Researcher: This site on an MPN domain-containing protein from Sphingomonadaceae poses a mixed chemical problem: a binder must cover greasy helical surfaces while accommodating the charged arginines among them.

The target is: MADVETLRVIHIDAAGGVIAVEDYPGNASAVALPLRRVIGDALRLDTRGLILSHNHPGGDPQPSAADRAATSLLARVAAALGIRVHDHLIRGGGRCVSFRQLGLL

The starting 78-residue minibinder is: MPFPYTREDIEILFEIFPAYGRLLASRLEARGDPRLPRFRAAWRRSYRRLLRARDGDPQAVAALLAEAFARLRERFAR

Here is the predicted structure of the unmutated complex.
């Protein structure tokens, strides 16, 4: 698959059902969550929950400082809108780490 | 644990509130919903109240924004 960072967002309704899966390509020179796009889509879909997943092409799945800051910002903004960020998963080198398990969410 | 709301968070929420208002208005208008005038009035009242509070404590402003989003969604999103 592509070696560029890609964010996948799973949108979940109030009943816990998956209502959409959206892919957001990343910036080749930096990792950043496209906050406004994700939130805009969530509002259009009447999303109540989000699960985030993205890849680290370099193979290390540990969250960067930028990943942590962007995820925290999204979670705070989403919370004000009644949307829960359930988890953020990072894939790299055949491994996967969870923000929830790391205590970052 | 989520961190406390920052001034940046508040500014982002103030960008989102009018965008959500336009989304809901567009949906009500597209289906000929008779609630559209009530929605526009409720939205304007909420926005004026939020603007008056905007420069206050970020936690308090975020709570007002959350309340306004929830009220508009509950009354008008369906």
């Amino acid at each position: 698959m592509a070696d560029v960072e890609t964010l996948r967002v799973i949108h979940i309704d109030a009943a816990g059902g998956v209502i959409a899966v959206e892919d957001y390509p990343g910036n080749a020179s930096a990792v950043a969550l496209p906050l406004r796009r994700v939130i805009g889509d969530a509002l259009r879909l009447d999303t109540r929950g989000l699960i985030l997943s993205h890849n680290h092409p370099g193979g290390d799945p540990q969250p960067s400082a930028a990943d942590r800051a962007a995820t925290s910002l999204l979670a705070r903004v989403a919370a004000a809108l009644g949307i829960r960020v359930h988890d953020h998963l990072i894939r790299g080198g055949g491994r996967c780490v969870s923000f929830r398990q790391l205590g970052l969410l | 644990m989520p961190f406390p709301y920052t001034r940046e968070d508040i500014e982002i929420l103030f960008e989102i509130f009018p965008a959500y208002g336009r989304l809901l208005a567009s949906r009500l208008e597209a289906r000929g919903d008779p609630r559209l005038p009530r929605f526009r009035a409720a939205w304007r009242r909420s926005y004026r109240r939020l603007l008056r509070a905007r420069d206050g404590d970020p936690q308090a402003v975020a709570a007002l924004l959350a309340e306004a989003f929830a009220r508009l969604r509950e009354r008008f999103a369906r």

Modeller: Every structure and outcome here is a prediction, with no binding measurements behind it.

Researcher: Binder loop residue F3 rests against target S72 and R76. Should I prioritize F3Y?

Modeller: Yes, predicted binding rises, and this becomes the working design. Y3 lies against target A75, R76 and A79. Its hydroxyl may suit this partly polar edge.

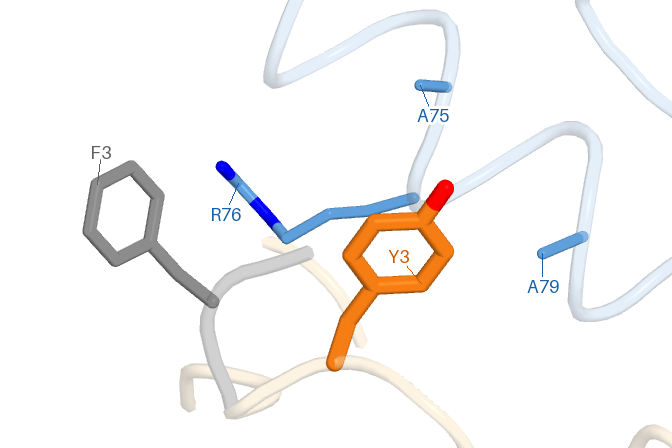
F3Y beside target A75, R76 and A79, with old side chains gray, new ones orange and target residues blue. Here and below, any dashes link polar atoms that lie close in one sampled model; the text goes by what most predictions agree on, which may be fewer bonds.

Researcher: Binder Y3 has those contacts, while E8 has no steady partner. If Y3F+E8R were the only difference, would binding remain the same?

Modeller: No, it is expected to decrease. F3 loses steady contact, R8 grazes target L73, and binder Y5 leaves target A80. The reversal fits a preference for tyrosine, though E8R may contribute.

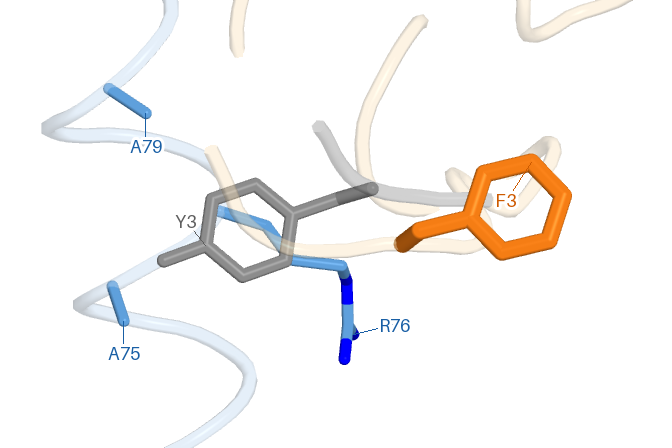
Y3F with target A75, R76 and A79.

Researcher: Binder Y5 touches target R76 and A80 and hydrogen-bonds to R76's backbone; binder L23 meets target L43 and R44. Does Y5S+L23Y do anything to binding?

Modeller: Yes, it greatly weakens predicted binding. No reliable pose emerges. Serine may be too short or tyrosine too bulky.

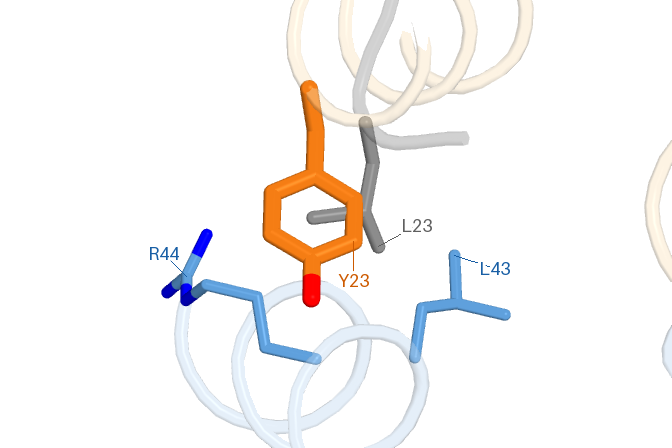
L23Y with target L43 and R44.

Researcher: Binder P4 grazes target R76, and Q59 has no steady contact. Determine whether binding rises after P4E+Q59N.

Modeller: It rises in the prediction, and both mutations join the working design. E4 still only grazes R76 and N59 has no partner, so contacts don't explain the gain.

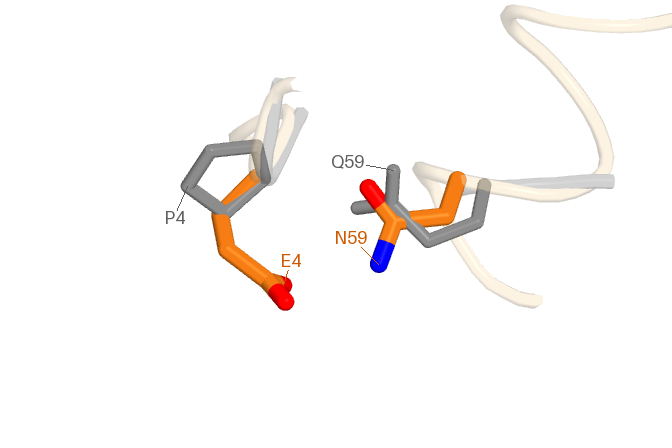
P4E+Q59N, with no target residue close enough to draw.

Researcher: Binder E29, in the first helix, has no steady target contact. Does E29R give better affinity?

Modeller: No, predicted affinity is about equal, so E29 stays. R29 also finds no partner, probably why reversing the charge matters little.

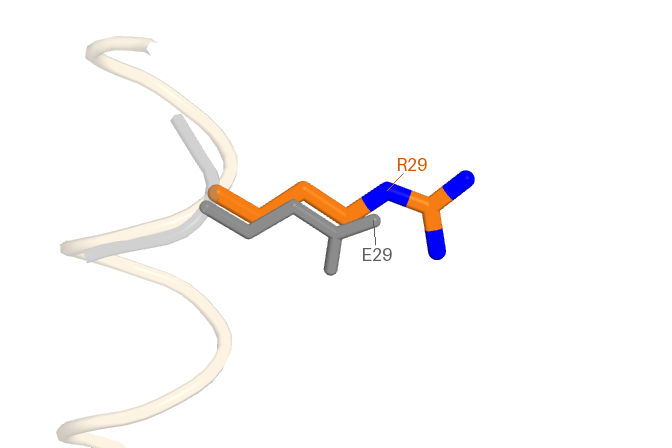
E29R, with no target residue in drawing range.

Researcher: Binder A66, in the third helix, sits against target A80. What's the likely effect of A66V?

Modeller: A predicted loss in binding. V66 reaches only the same alanine, and its branched side chain may crowd a close fit.

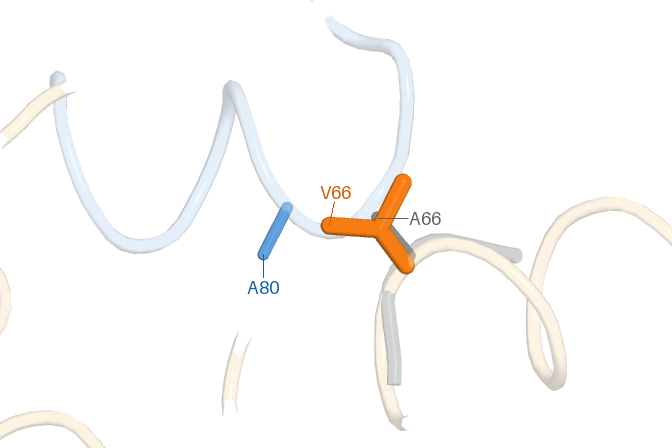
A66V with target A80.

Researcher: Binder L23 touches target L43 and R44. Binder R73 hydrogen-bonds to target L81's backbone, near the like-charged R48. Should I prioritize L23S+R73Y?

Modeller: No, predicted binding falls sharply, with no dependable pose. Losing leucine's nonpolar bulk or arginine's hydrogen bond could each be responsible.

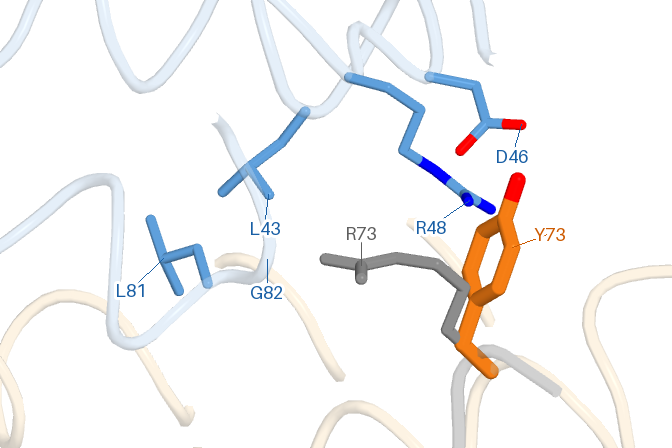
R73Y overlaid on the earlier pose, near target D46, R48 and L81.

Researcher: Binder E15 forms a salt bridge with target R36. With E15W alone, would binding remain the same?

Modeller: No, modelled binding decreases. W15 leans on R36, but that contact apparently cannot replace the charge pairing.

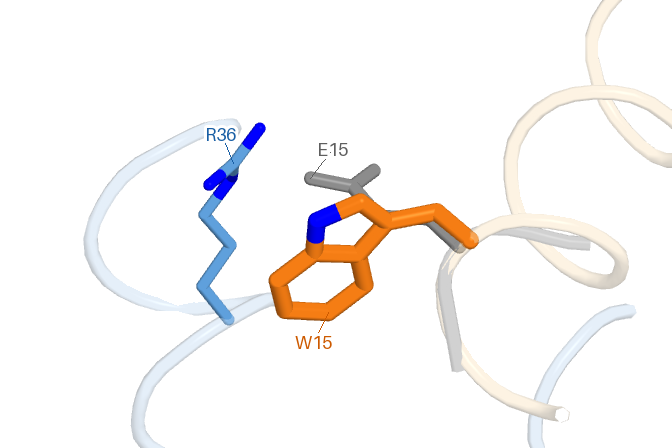
E15W with target R36.

Researcher: Binder L13 contacts target V77, A80 and L81, and binder F69 also meets L81. Does L13M+F69M affect binding at all?

Modeller: Yes, it is predicted to weaken it greatly. M13 loses L81 while M69 keeps it; binder L65 gains target A80, and binder R73 gains target R48. Flexible methionines may fill this nonpolar patch less snugly.

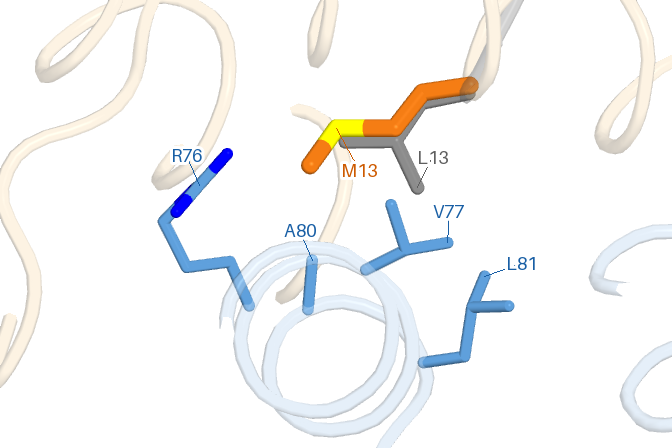
L13M with target V77, A80 and L81.

Researcher: Binder Y5 rests on target R76 and bonds to its backbone, and binder E15 pairs with target R36. Determine whether binding rises after Y5F+E15F.

Modeller: No, it falls steeply in the model. The rings touch their respective arginines, but the hydrogen bond and salt bridge are gone. Both losses plausibly matter.

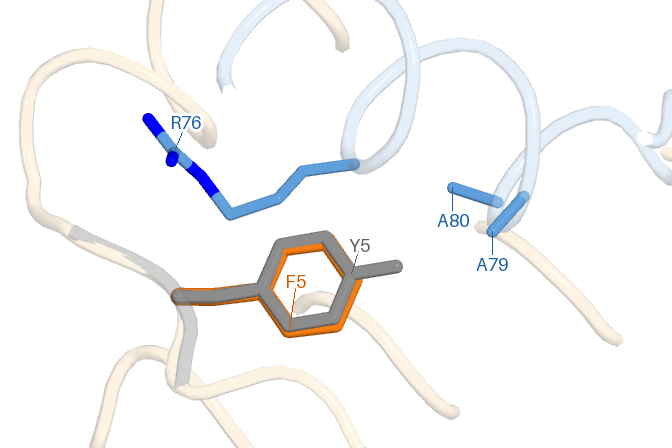
Y5F with target R76, A79 and A80.

Researcher: Binder Y20 lies against target L43. Does Y20H give better affinity than the working design?

Modeller: No, computed affinity is about equal, so Y20 stays. H20 keeps L43, suggesting a smaller ring suffices. Elsewhere, binder R27 pairs with target D46 and binder R73 touches target R48, while binder L13 loses target L81.

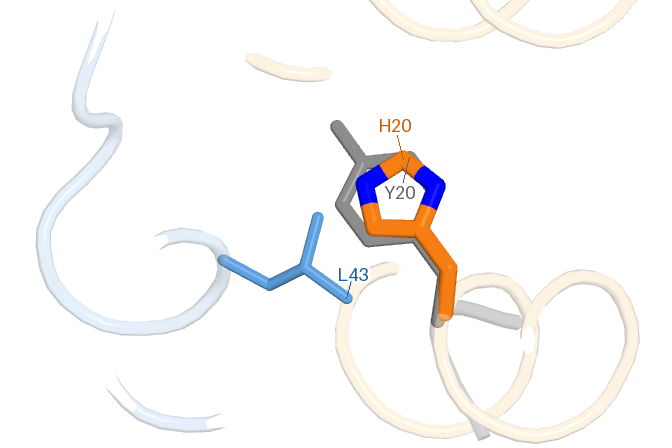
Y20H with target L43.

Researcher: Binder R73 bonds to target L81's backbone beside the positive R48. What's the likely effect of R73D?

Modeller: A large predicted loss. D73 forms a salt bridge with R48, and binder F69 gains target L43. However, aspartate sits near the negative target D46 and gives up the backbone bond, which probably outweighs those gains.

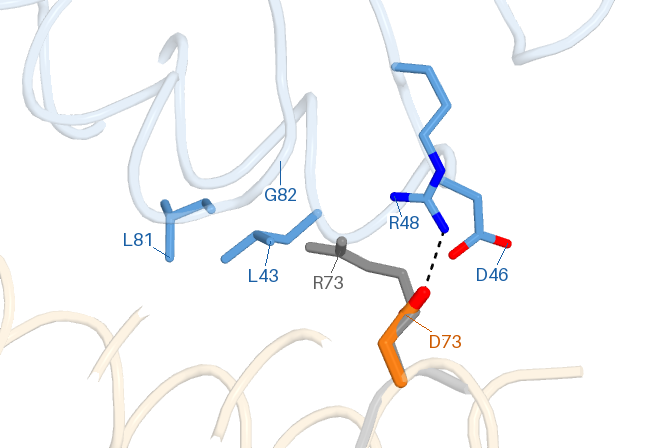
R73D with target D46, R48 and L81.

Researcher: Binder S26 and F39, in the first and second helices, have no steady target contacts. Should I prioritize S26A+F39L?

Modeller: Yes, predicted binding rises, and both enter the working design. Neither new residue contacts the target steadily. Alanine favors helices and leucine might improve internal packing, but those explanations are speculative.

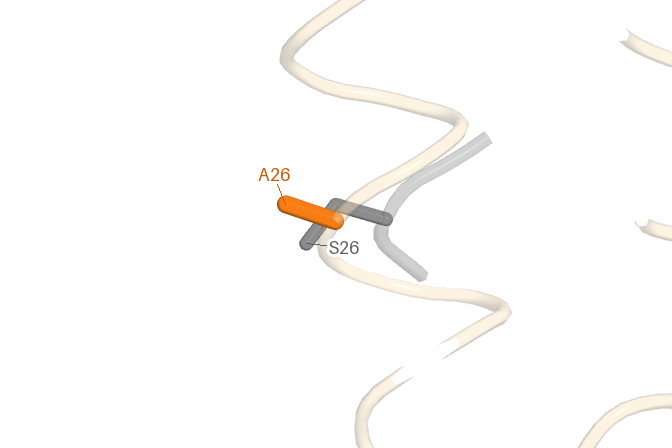
S26A, with no target residue near enough to show.

Researcher: Binder Y5 touches target R76 and A80 and makes its backbone hydrogen bond. If Y5W were the only change, would binding hold steady?

Modeller: No, it is expected to drop sharply. W5 adds target V77 but loses the bond. Binder Y3 loses target A75, binder I12 loses V77, and binder D9 shifts its packing from target R76 to L73. The larger ring seems to disturb its neighbors.

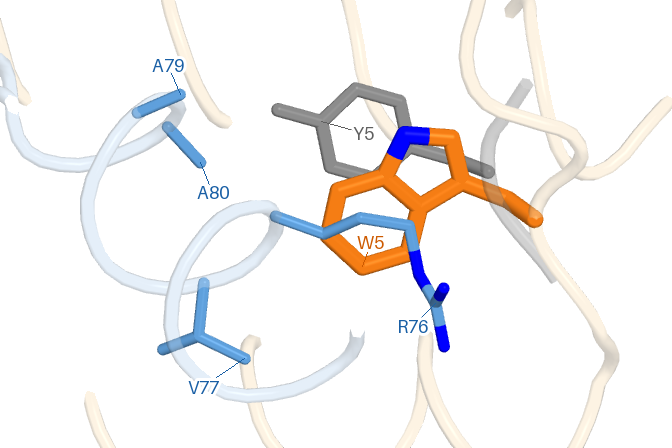
Y5W with target R76, V77, A79 and A80.

Researcher: Binder E4 brushes target R76, and binder Y20 rests on target L43. Does E4Q+Y20M do anything to binding?

Modeller: Yes, modelled binding weakens greatly. Q4 still brushes R76, while M20 hardly reaches L43. Since histidine is tolerated, position 20 may prefer a ring, though removing E4's charge could also matter.

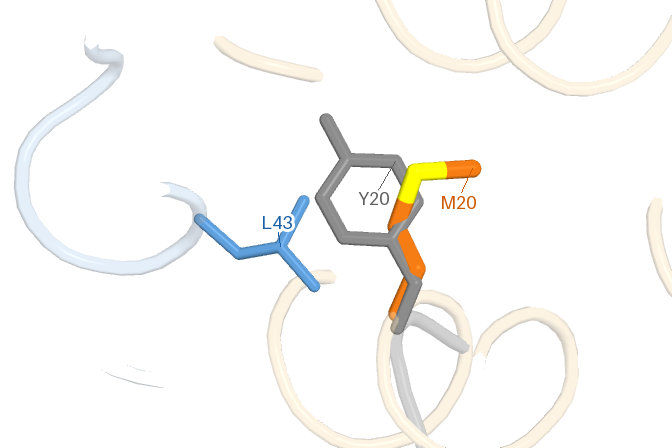
Y20M with target L43.

Researcher: Binder Y5 holds target R76 and A80, while E8 has no steady partner. Determine whether binding rises after Y5R+E8D.

Modeller: No, predicted binding falls a long way, and the pose is uncertain. Arginine beside target R76 could be repelled, though E8D's share is unknown.

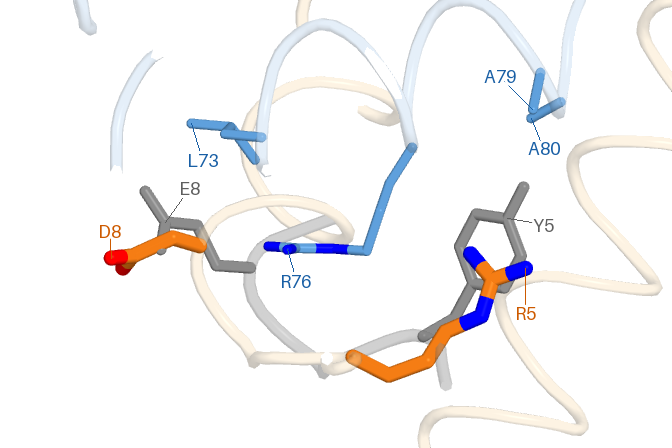
Y5R+E8D with target L73, R76, A79 and A80.

Researcher: Binder R73 bonds to target L81's backbone, and terminal R78 has no steady contact. Does R73I+R78I give better affinity?

Modeller: No, far poorer predicted affinity, without a trustworthy pose. Isoleucine's side chain cannot donate that hydrogen bond, a plausible cause, although R78I may contribute.

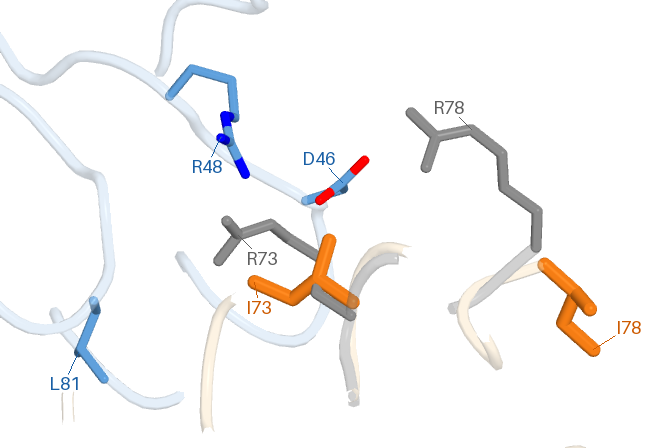
R73I+R78I overlaid on the earlier pose, with target D46, R48 and L81.

Researcher: Binder I12 touches target L35, L73 and V77. Binder R27 lies along target R44 and bonds to its backbone. What's the likely effect of I12K+R27H?

Modeller: No real change is predicted, so neither is kept. K12 retains L35 and L73, perhaps through its hydrocarbon stem, but loses V77. H27 has no steady contact, suggesting that R27's bond is dispensable here.

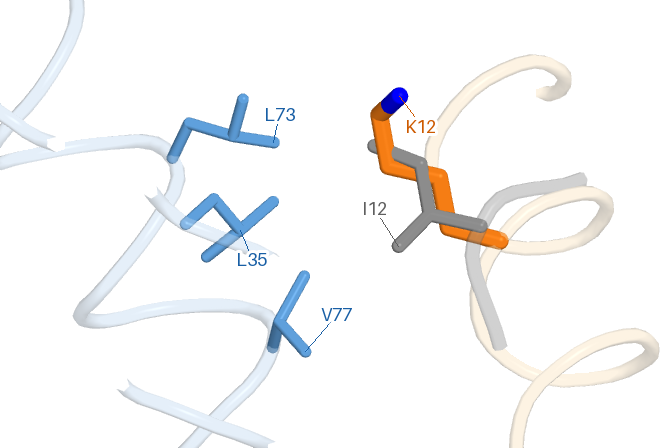
I12K with target L35, L73 and V77.

Researcher: Binder D9 touches and forms a salt bridge with target R76, and binder L13 meets target V77 and A80. Should I prioritize D9V+L13F?

Modeller: No, predicted binding falls sharply. V9 touches V77, and F13 adds target L81, but the salt bridge disappears. That loss or crowding by phenylalanine may outweigh the added nonpolar contact.

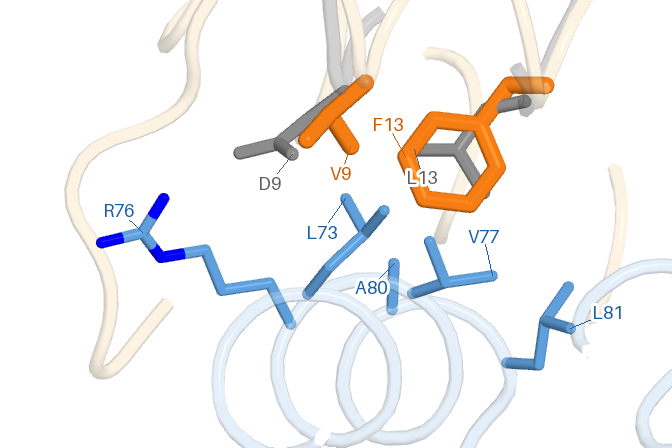
D9V+L13F with target L73, R76, V77, A80 and L81.

Researcher: Which design is best overall?

Modeller: The one carrying F3Y+P4E+S26A+F39L+Q59N, with a confidently modelled interface and far better predicted binding than the start.

Its sequence is: MPYEYTREDIEILFEIFPAYGRLLAARLEARGDPRLPRLRAAWRRSYRRLLRARDGDPNAVAALLAEAFARLRERFAR

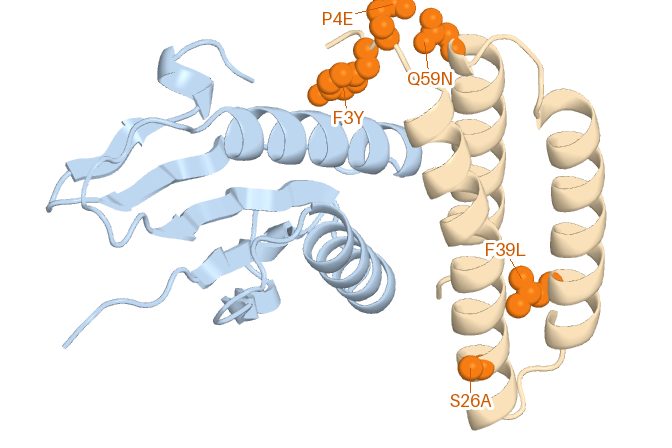
The final complex, target pale blue and binder pale orange, with side chains that differ from the start as orange spheres.

Researcher: What does this target want from a binder?

Modeller: The predictions favor close nonpolar packing bordered by specific polar contacts. Around target R76, they favor binder tyrosines at 3 and 5, the latter bonding to the backbone. They also favor glutamate at binder 15 for target R36, and arginine at binder 73 for target L81's backbone.

Against target V77, A80 and L81, the favored set is binder L13, F69 and a small A66. Near target L43, it is binder L23 and a ring at 20, while binder D9 pairs with target R76. Apart from A66 and the tolerated Y20H, that evidence comes from paired mutations, so it is less certain. Binder I16 covers target I39 but is untested, and positions 12, 27 and 29 appear more forgiving.

The predictions argue against extra bulk at binder 5 or 66, trading salt bridges for greasy contacts, and reversing a charge to suit one target neighbor while ignoring the others.